# An antibody meets a DUF2285 protein

Our target is a DUF2285 domain-containing protein from Paracoccus. Its site combines a helical surface, where leucines lie among charged residues, with the C-terminal tail.

Target: MQRLPLIENREPAMAREFQDQPPAGDEPTSYDKEQLTLYLRLLDADRDGAGWQEAFEIIFGIDPSEHPERAEKVFTSHLDRAKWLASSGYLELLIAGRG

Starting antibody Fv: VH: QVQLPESGPRLVKPSETLSLTCSVSGESIDYHLVIWTWIRQHPGKGLEWIGNIFFSGRTHYSPSLKTRLTISIDTSKNQFYLRLNSATAADTAVYYCARETLDYSDNIVPPTGMPVWGQGTTVTVSS VL: DIVMTQSPLSLPVTPGEPASISCRSSQSLLDDNGITLLDWYLQKPGQSPQLLIYLASNRASGVPDRFSGSGSGTYFTLKISRVEAEDVGVYYCMQSLQYPDTFGQGTKVEIK

The two are predicted to dock like this:
């Protein structure tokens, strides 16, 4: 789902499809809504005690060894955002399919 | 593996508070893809959804019970609770707790039913 | 509230024969994402309900393949291709499209 035709260099294309860190804020953003499933997978990986490198590759679809400092920052910032969404009660609002 | 035993008084006097506990074993109640639910069944009748709670404390209540109903959660004890004030004989029922699951596919997270239920506890409201 | 209506309310069956239960909702159970929020439960005598089918057509874990669900919109069917003695009990459909969640009245399946 991430392979937009941005297209010549994997690093710039992946940065555009997901940001190095989620937009900050005290409320859910449109980015958060788009990345809902990514956040849920990060929370599951964290709950299961998975190593961040393995989880990053599975969830983001990119080999973290190519740019490990950047990959770790992407992973950590998105996991932190997901944890905040979960603890704040906003995650269940994003999940709710009931109307 | 996951078990949801219900507990609480079997006899409640009219006008008193009906209080039940669901003790979750086999997993942590603090899970973002699960909703903890109370269902009841009146004698000889069908199933009635009462309400639910997320681990964050967010609740939804049946409108018919909302003014008397409190559902709460204690993640440190791995339990969630039902409190129904001003009980009447109409509240006589078997009470079940249940584990509602959410799953995800693409950017969609639908509820996928309640695969785990407690064994049920009978509460009688009588003088 | 969404009203769920089951038919029949009582269904005597002969083991080995097929059985079919219908459920009708007072409004469409299709959500904005194309998901149909209809589940089926079986409550065997003296037991808690057990999930059979979720999202109209998906069998829950451990449910035999003789059970199948179908339907869309406002009309849904649970089928048992060959009834077994262990299939007796009360079957309920339930919608989870909007709060409060609501069940059908139940269909009691029993051996003739």
């Amino acid at each position: 789902m991430q392979r937009l035709p941005l297209i010549e260099n994997r690093e710039p294309a992946m940065a555009r499809e997901f940001q190095d860190q989620p937009p900050a804020g005290d409320e859910p953003t449109s980015y958060d809504k788009e990345q809902l499933t990514l956040y849920l997978r990060l929370l599951d990986a964290d709950r299961d005690g998975a190593g961040w490198q393995e989880a990053f590759e599975i969830i983001f679809g990119i080999d973290p060894s190519e740019h490990p400092e950047r990959a770790e920052k992407v992973f950590t910032s998105h996991l932190d955002r997901a944890k905040w969404l979960a603890s704040s009660g906003y995650l269940e609002l994003l999940i709710a399919g009931r109307g | 593996q996951v078990q949801l035993p219900e507990s609480g008084p079997r006899l409640v006097k009219p006008s008193e508070t009906l209080s039940l506990t669901c003790s979750v074993s086999g997993e942590s109640i603090d899970y973002h893809l699960v909703i903890w639910t109370w269902i009841r069944q009146h004698p000889g009748k069908g199933l009635e959804w009462i309400g639910n709670i997320f681990f964050s404390g967010r609740t939804h209540y049946s409108p018919s019970l909302k003014t008397r109903l409190t559902i709460s959660i204690d993640t440190s004890k791995n339990q969630f609770y039902l409190r129904l004030n001003s009980a009447t004989a109409a509240d006589t029922a078997v009470y079940y707790c249940a584990r509602e699951t959410l799953d995800y596919s693409d950017n969609i997270v639908p509820p996928t039913g309640m695969p785990v239920w407690g064994q049920g506890t009978t509460v009688t409201v009588s003088s | 509230d969404i009203v769920m209506t089951q038919s029949p309310l009582s269904l005597p069956v002969t083991p080995g024969e097929p059985a079919s239960i219908s459920c009708r909702s007072s409004q469409s159970l299709l959500d904005d994402n194309g998901i149909t929020l209809l589940d089926w439960y079986l409550q065997k005598p003296g037991q808690s309900p057990q999930l059979l089918i979720y999202l109209a057509s998906n069998r829950a874990s451990g449910v035999p393949d003789r059970f199948s669900g179908s339907g869309s919109g406002t009309y849904f069917t649970l089928k048992i291709s060959r009834v077994e003695a262990e299939d007796v009990g009360v079957y309920y459909c339930m919608q989870s499209l909007q709060y409060p969640d609501t069940f059908g009245q139940g269909t009691k399946v029993e051996i003739k």

Every structure and outcome here reflects a prediction model's view of the interface, not a laboratory measurement. Binder residues are marked HC or LC, for heavy or light chain, and numbered sequentially along each; unmarked residues are the target's. Each round starts from the baseline, the best design so far.

## The heavy-chain loops and the helices

Is binding gained or reduced with arginine in place of HC Ser28? Greatly reduced, the prediction says. This CDR-H1 serine grazes target Arg47, and with arginine the binder cannot be reliably placed. Repulsion between positive charges is a plausible cause.

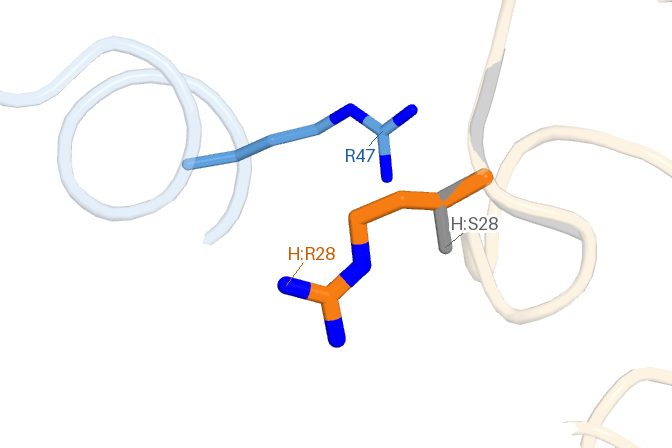
Arginine (orange) in place of HC Ser28 (gray), overlaid on the baseline pose beside target Arg47 (blue). The close-ups each come from a single predicted structure, whose polar contacts are dashed; the text follows the consensus of the predictions, so the two can differ.

Suppose that same arginine comes with threonine in place of HC Asn52: which way does predicted binding move? Downward, most likely. The CDR-H2 asparagine only brushes target Arg98. The pose is again uncertain, so contacts cannot explain the milder loss.

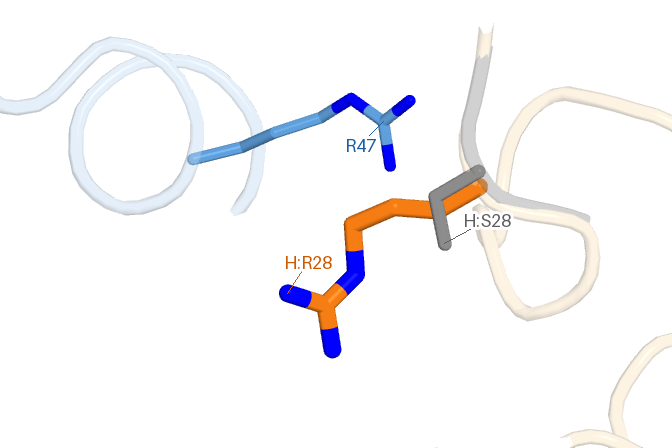
Arginine in place of HC Ser28, overlaid on the baseline pose near target Arg47.

Briefly, what should we expect from serine in place of HC Asn52 and isoleucine in place of HC Tyr104? About the same predicted binding, so the baseline stays. Serine makes no lasting contact. In CDR-H3, isoleucine keeps tyrosine's packing against Thr37 and Arg41 but loses Leu40 and the hydrogen bond to Asp44. The pose shifts, and new packing by HC Tyr31, Phe54 and Phe55 may compensate.

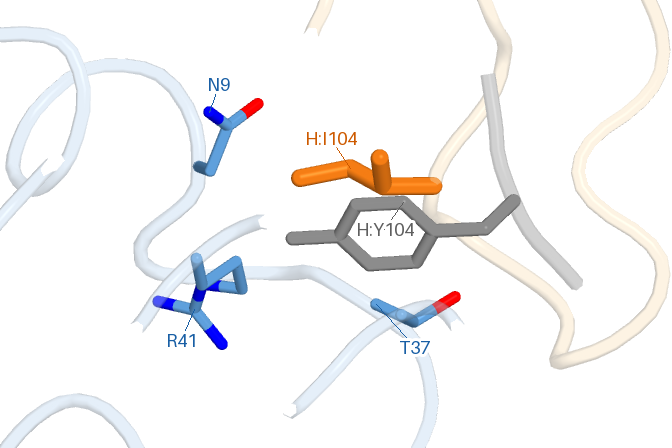
Isoleucine in place of HC Tyr104, in the new pose with target Asn9, Thr37 and Arg41.

## The tail and the hydrophobic patch

Would phenylalanine in place of LC Leu37 and tyrosine in place of LC Leu97 loosen the hold? No, the modelled hold tightens, and both join the baseline. Where leucine skimmed Gly97, the CDR-L1 ring rests against Ala96 and Gly97, small residues that leave room for a flat side chain. The CDR-L3 tyrosine keeps a backbone hydrogen bond with Gly99 and adds one with Arg98. Either substitution could be responsible.

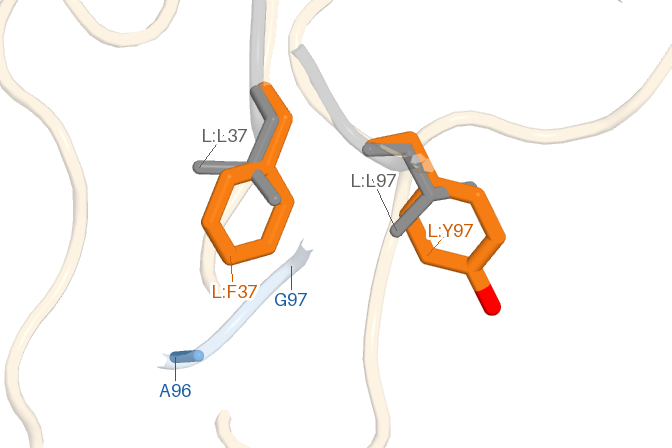
Phenylalanine and tyrosine in place of LC Leu37 and LC Leu97, in the new pose with target Ala96 and Gly97.

Would isoleucine in place of HC Val109 and threonine in place of HC Pro110 make a better binder? Yes, far better by prediction, and both are carried forward. Isoleucine keeps valine's contact with Leu36 and backbone bond to Ala96, while also reaching Leu40 and Ile95. Threonine gives up proline's faint touch on Ala96. Fuller hydrophobic packing may help, but so may freeing the CDR-H3 backbone from proline.

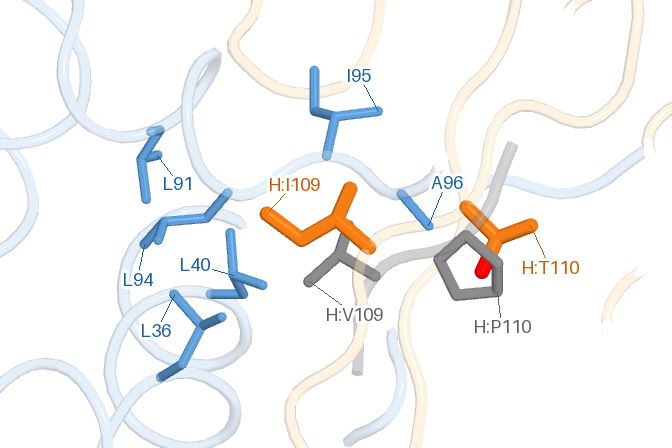
Isoleucine and threonine in place of HC Val109 and HC Pro110, with target Leu36, Leu40, Ile95 and Ala96.

## CDR-H3 and its neighboring loops

Your verdict on isoleucine in place of HC Thr112: tighter, looser or the same? Much looser, as modelled. Neither residue steadily touches the target, but HC His32 loses its packing against Asp44, and HC Asn107 its bond to Glu34. The effect is probably indirect, through loop shape.

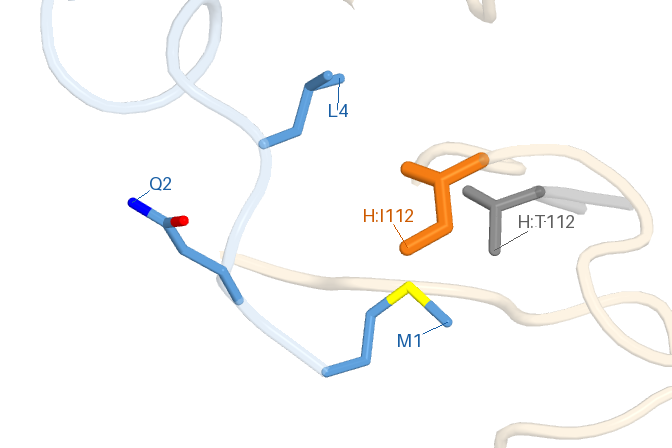
Isoleucine in place of HC Thr112, with target Met1, Gln2 and Leu4.

Do we gain or lose binding with serine in place of HC Tyr104 and valine in place of LC Tyr97? We lose heavily, in the prediction. Serine cannot reproduce the ring's packing against Leu6, Thr37, Leu40 and Arg41, or its hydrogen bonds to Arg41 and Asp44. Valine still bonds to the tail's backbone, so suspicion falls on serine, though it is not tested alone.

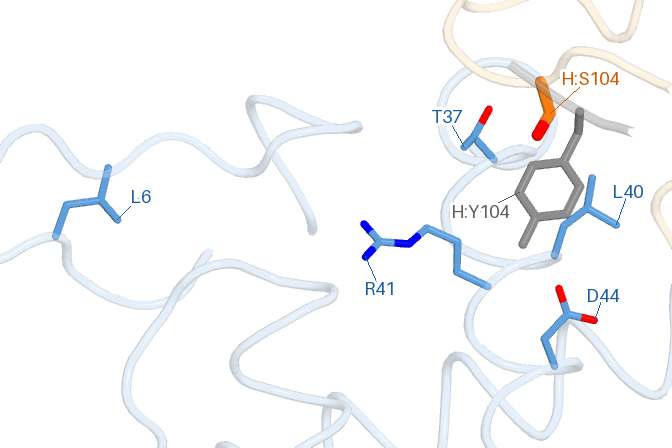
Serine in place of HC Tyr104, with target Thr37, Leu40, Arg41 and Asp44.

Imagine phenylalanine in place of HC Leu33 and glutamate in place of HC Asp106: where does computed binding go? Far downward. Phenylalanine presses against Leu40 and Asp44, which leucine hardly reached, while HC His32 loses its hold on Asp44, perhaps crowded out. Glutamate escapes aspartate's proximity to the like-charged Glu11 but finds no stable partner.

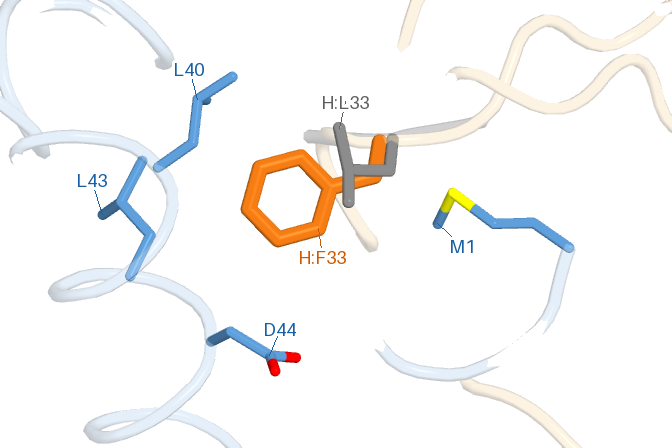
Phenylalanine in place of HC Leu33, with target Leu40, Leu43 and Asp44.

What do glutamate in place of HC Ser28 and glycine in place of HC Asp106 do? They are expected to diminish binding sharply. Glutamate forms a salt bridge with Arg47, but HC Glu27 loses its own. Glycine removes the charge near Glu11, yet HC Asn107 lets go of Glu34 and Leu36, possibly because the loop grows more flexible.

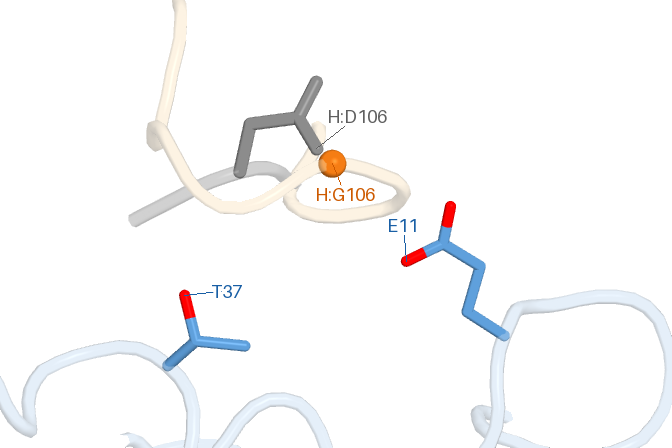
Glycine in place of HC Asp106, with target Glu11 and Thr37.

Would you expect glycine in place of HC Leu33 to loosen the hold? The predicted hold tightens, and glycine enters the baseline. Leucine's contacts with Leu40 and Asp44 were marginal. Without it, HC His32 packs against Leu40 and hydrogen-bonds to its backbone. Giving histidine room would explain this, and also fits the phenylalanine round.

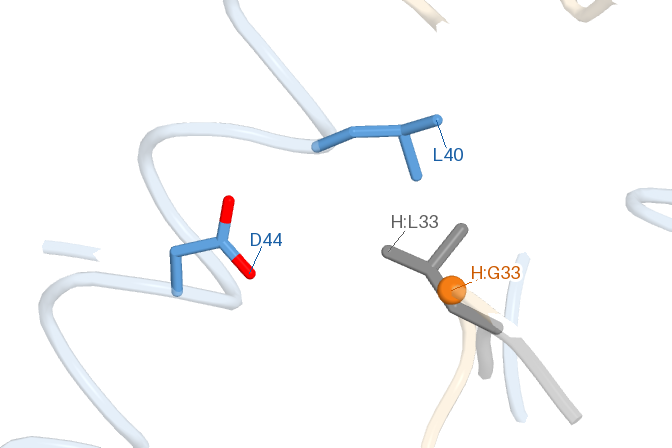
Glycine in place of HC Leu33, with target Leu40 and Asp44.

## Across the light and heavy chains

Would phenylalanine in place of LC Leu55 and asparagine in place of LC Tyr97 improve the binder? Probably not; its prediction is far worse. LC position 55, in CDR-L2, has no persistent contact either way. Asparagine merely grazes Gly97 and loses the backbone bonds to Arg98 and Gly99. Leucine, tyrosine and valine all support pairing with the tail, so the side chain may help position the backbone.

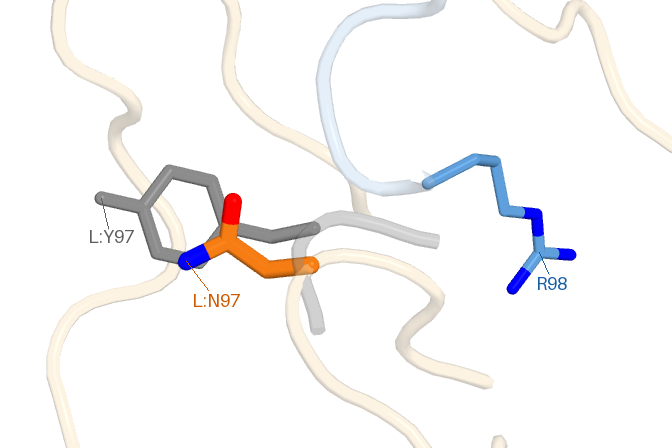
Asparagine in place of LC Tyr97, with target Arg98.

Tighter, looser or the same with leucine in place of HC Arg58? Far looser, by prediction. The CDR-H2 arginine lies against Leu93, whereas leucine only skims Ala96 and Arg98 in a different pose. Arginine's long side chain may help orient the antibody.

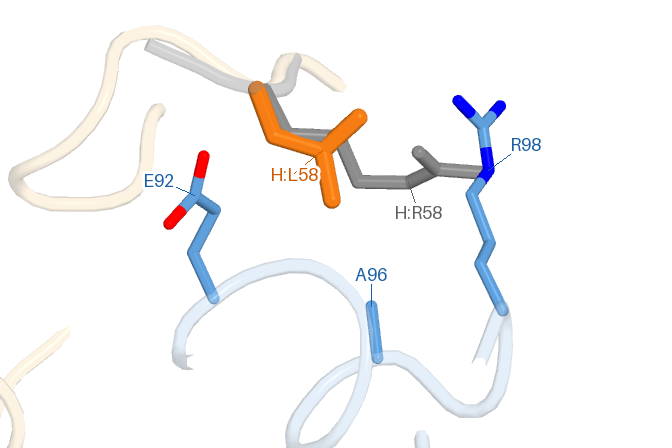
Leucine in place of HC Arg58, in the new pose with target Glu92, Ala96 and Arg98.

Is binding gained or reduced with leucine in place of HC Tyr104 and glycine in place of LC Ser96? Predicted binding is greatly reduced. Leucine scarcely reaches Thr37 and Leu40 and loses the hydrogen bond to Asp44. Glycine loses serine's backbone bond to Arg98, and the pose shifts. Both helix and tail contacts suffer, so we cannot divide the blame.

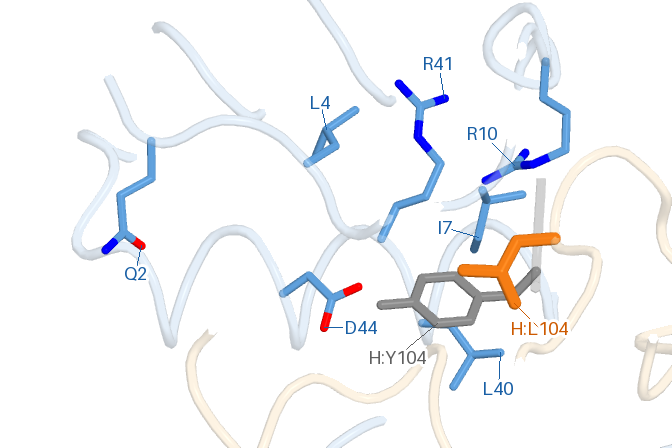
Leucine in place of HC Tyr104, with target Leu40, Arg41 and Asp44.

If the baseline acquires tryptophan in place of LC Ile35, which way does modelled binding move? Steeply downward. Isoleucine's light touch on Ala96 disappears, the pose shifts, and HC His32 loses its bonds to Leu40 and Asp44. Bulk in CDR-L1 may tilt the binder, at a cost that new CDR-H1 contacts with Arg47 do not repay.

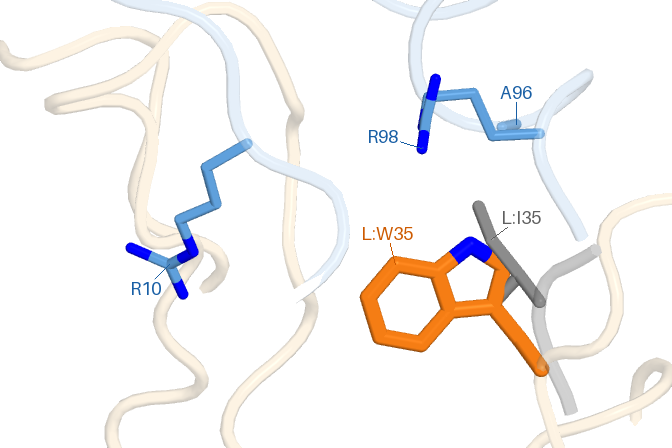
Tryptophan in place of LC Ile35, with target Arg10, Ala96 and Arg98.

A short answer, please: what follows from leucine in place of LC Gly34 and isoleucine in place of LC Asp101? Essentially no expected change, and neither is kept. LC position 34 still has no regular contact. Isoleucine trades aspartate's salt bridge with Arg98 for packing, and HC Pro111 also meets that arginine. Such packing may offset the lost charge pairing.

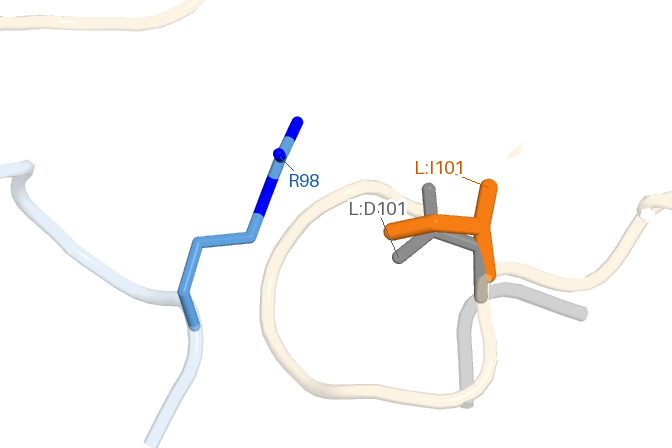
Isoleucine in place of LC Asp101, with target Arg98.

## The tip of CDR-H3

Would arginine in place of HC Asp106 loosen the hold? Yes, the computed hold loosens. Both residues just brush Thr37, so the contacts offer no explanation.

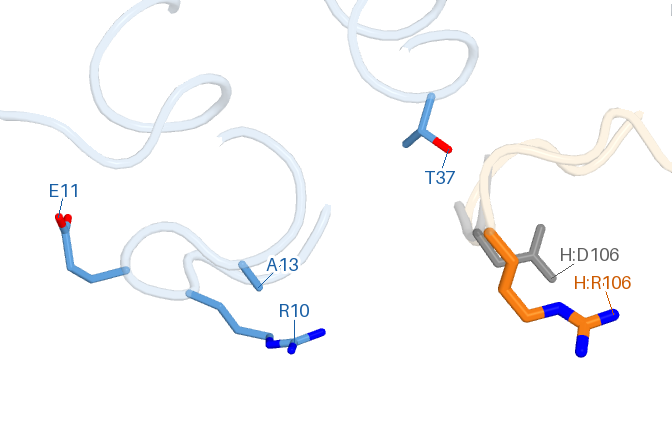
Arginine in place of HC Asp106, with target Arg10, Glu11 and Thr37.

Would tryptophan in place of HC Asp106 make the binder better? Probably not; it is predicted to be worse. Tryptophan adds packing against Pro5 and Arg10 and a backbone bond to Thr37, but HC His32 loses its bond to Leu40. Gains at the rim may come at the center's expense.

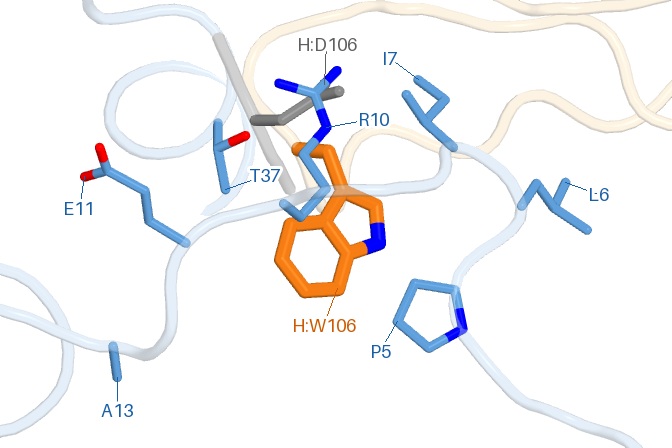
Tryptophan in place of HC Asp106, with target Pro5, Arg10 and Thr37.

## The whole interface

The best design, predicted to bind far better than the start, carries HC Gly33, Ile109 and Thr110 with LC Phe37 and Tyr97.

Its sequence: VH: QVQLPESGPRLVKPSETLSLTCSVSGESIDYHGVIWTWIRQHPGKGLEWIGNIFFSGRTHYSPSLKTRLTISIDTSKNQFYLRLNSATAADTAVYYCARETLDYSDNIITPTGMPVWGQGTTVTVSS VL: DIVMTQSPLSLPVTPGEPASISCRSSQSLLDDNGITFLDWYLQKPGQSPQLLIYLASNRASGVPDRFSGSGSGTYFTLKISRVEAEDVGVYYCMQSYQYPDTFGQGTKVEIK

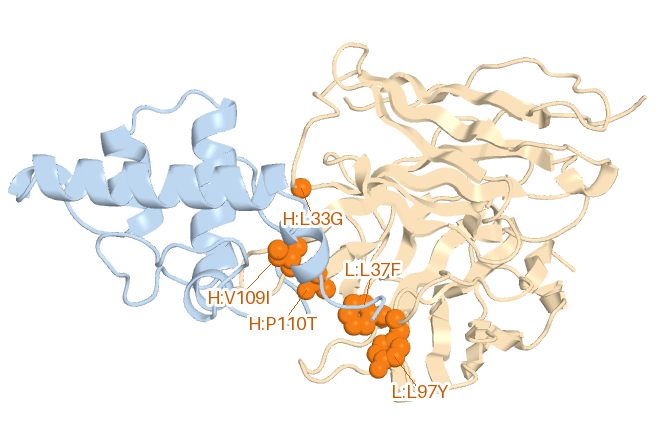
The final complex, with the target pale blue, the binder pale orange and the substituted side chains as orange spheres.

So what does this target want? On the helices, the predictions favor side chains that both pack and hydrogen-bond: HC His32 and Tyr104 against Leu40 and Asp44, although isoleucine at HC 104 is tolerated in one early pairing. HC Asn107 supplies polar bonds around Thr37, hydrophobic HC Ile109 covers Leu36, Leu40, Leu91 and Ile95, and the long HC Arg58 reaches Leu93.

Along the tail, they favor an aromatic ring at LC 37, tested together with LC Tyr97, and backbone pairing through LC 96 and 97. Acidic HC Glu100 and LC Asp101 meet Arg98, though the light-chain charge appears replaceable.

They disfavor arginine at HC 28, leucine at HC 58, isoleucine at HC 112, tryptophan at LC 35 and the tested replacements of HC Asp106. At HC 33 they prefer glycine to bulk, apparently leaving HC His32 room to settle against the helix.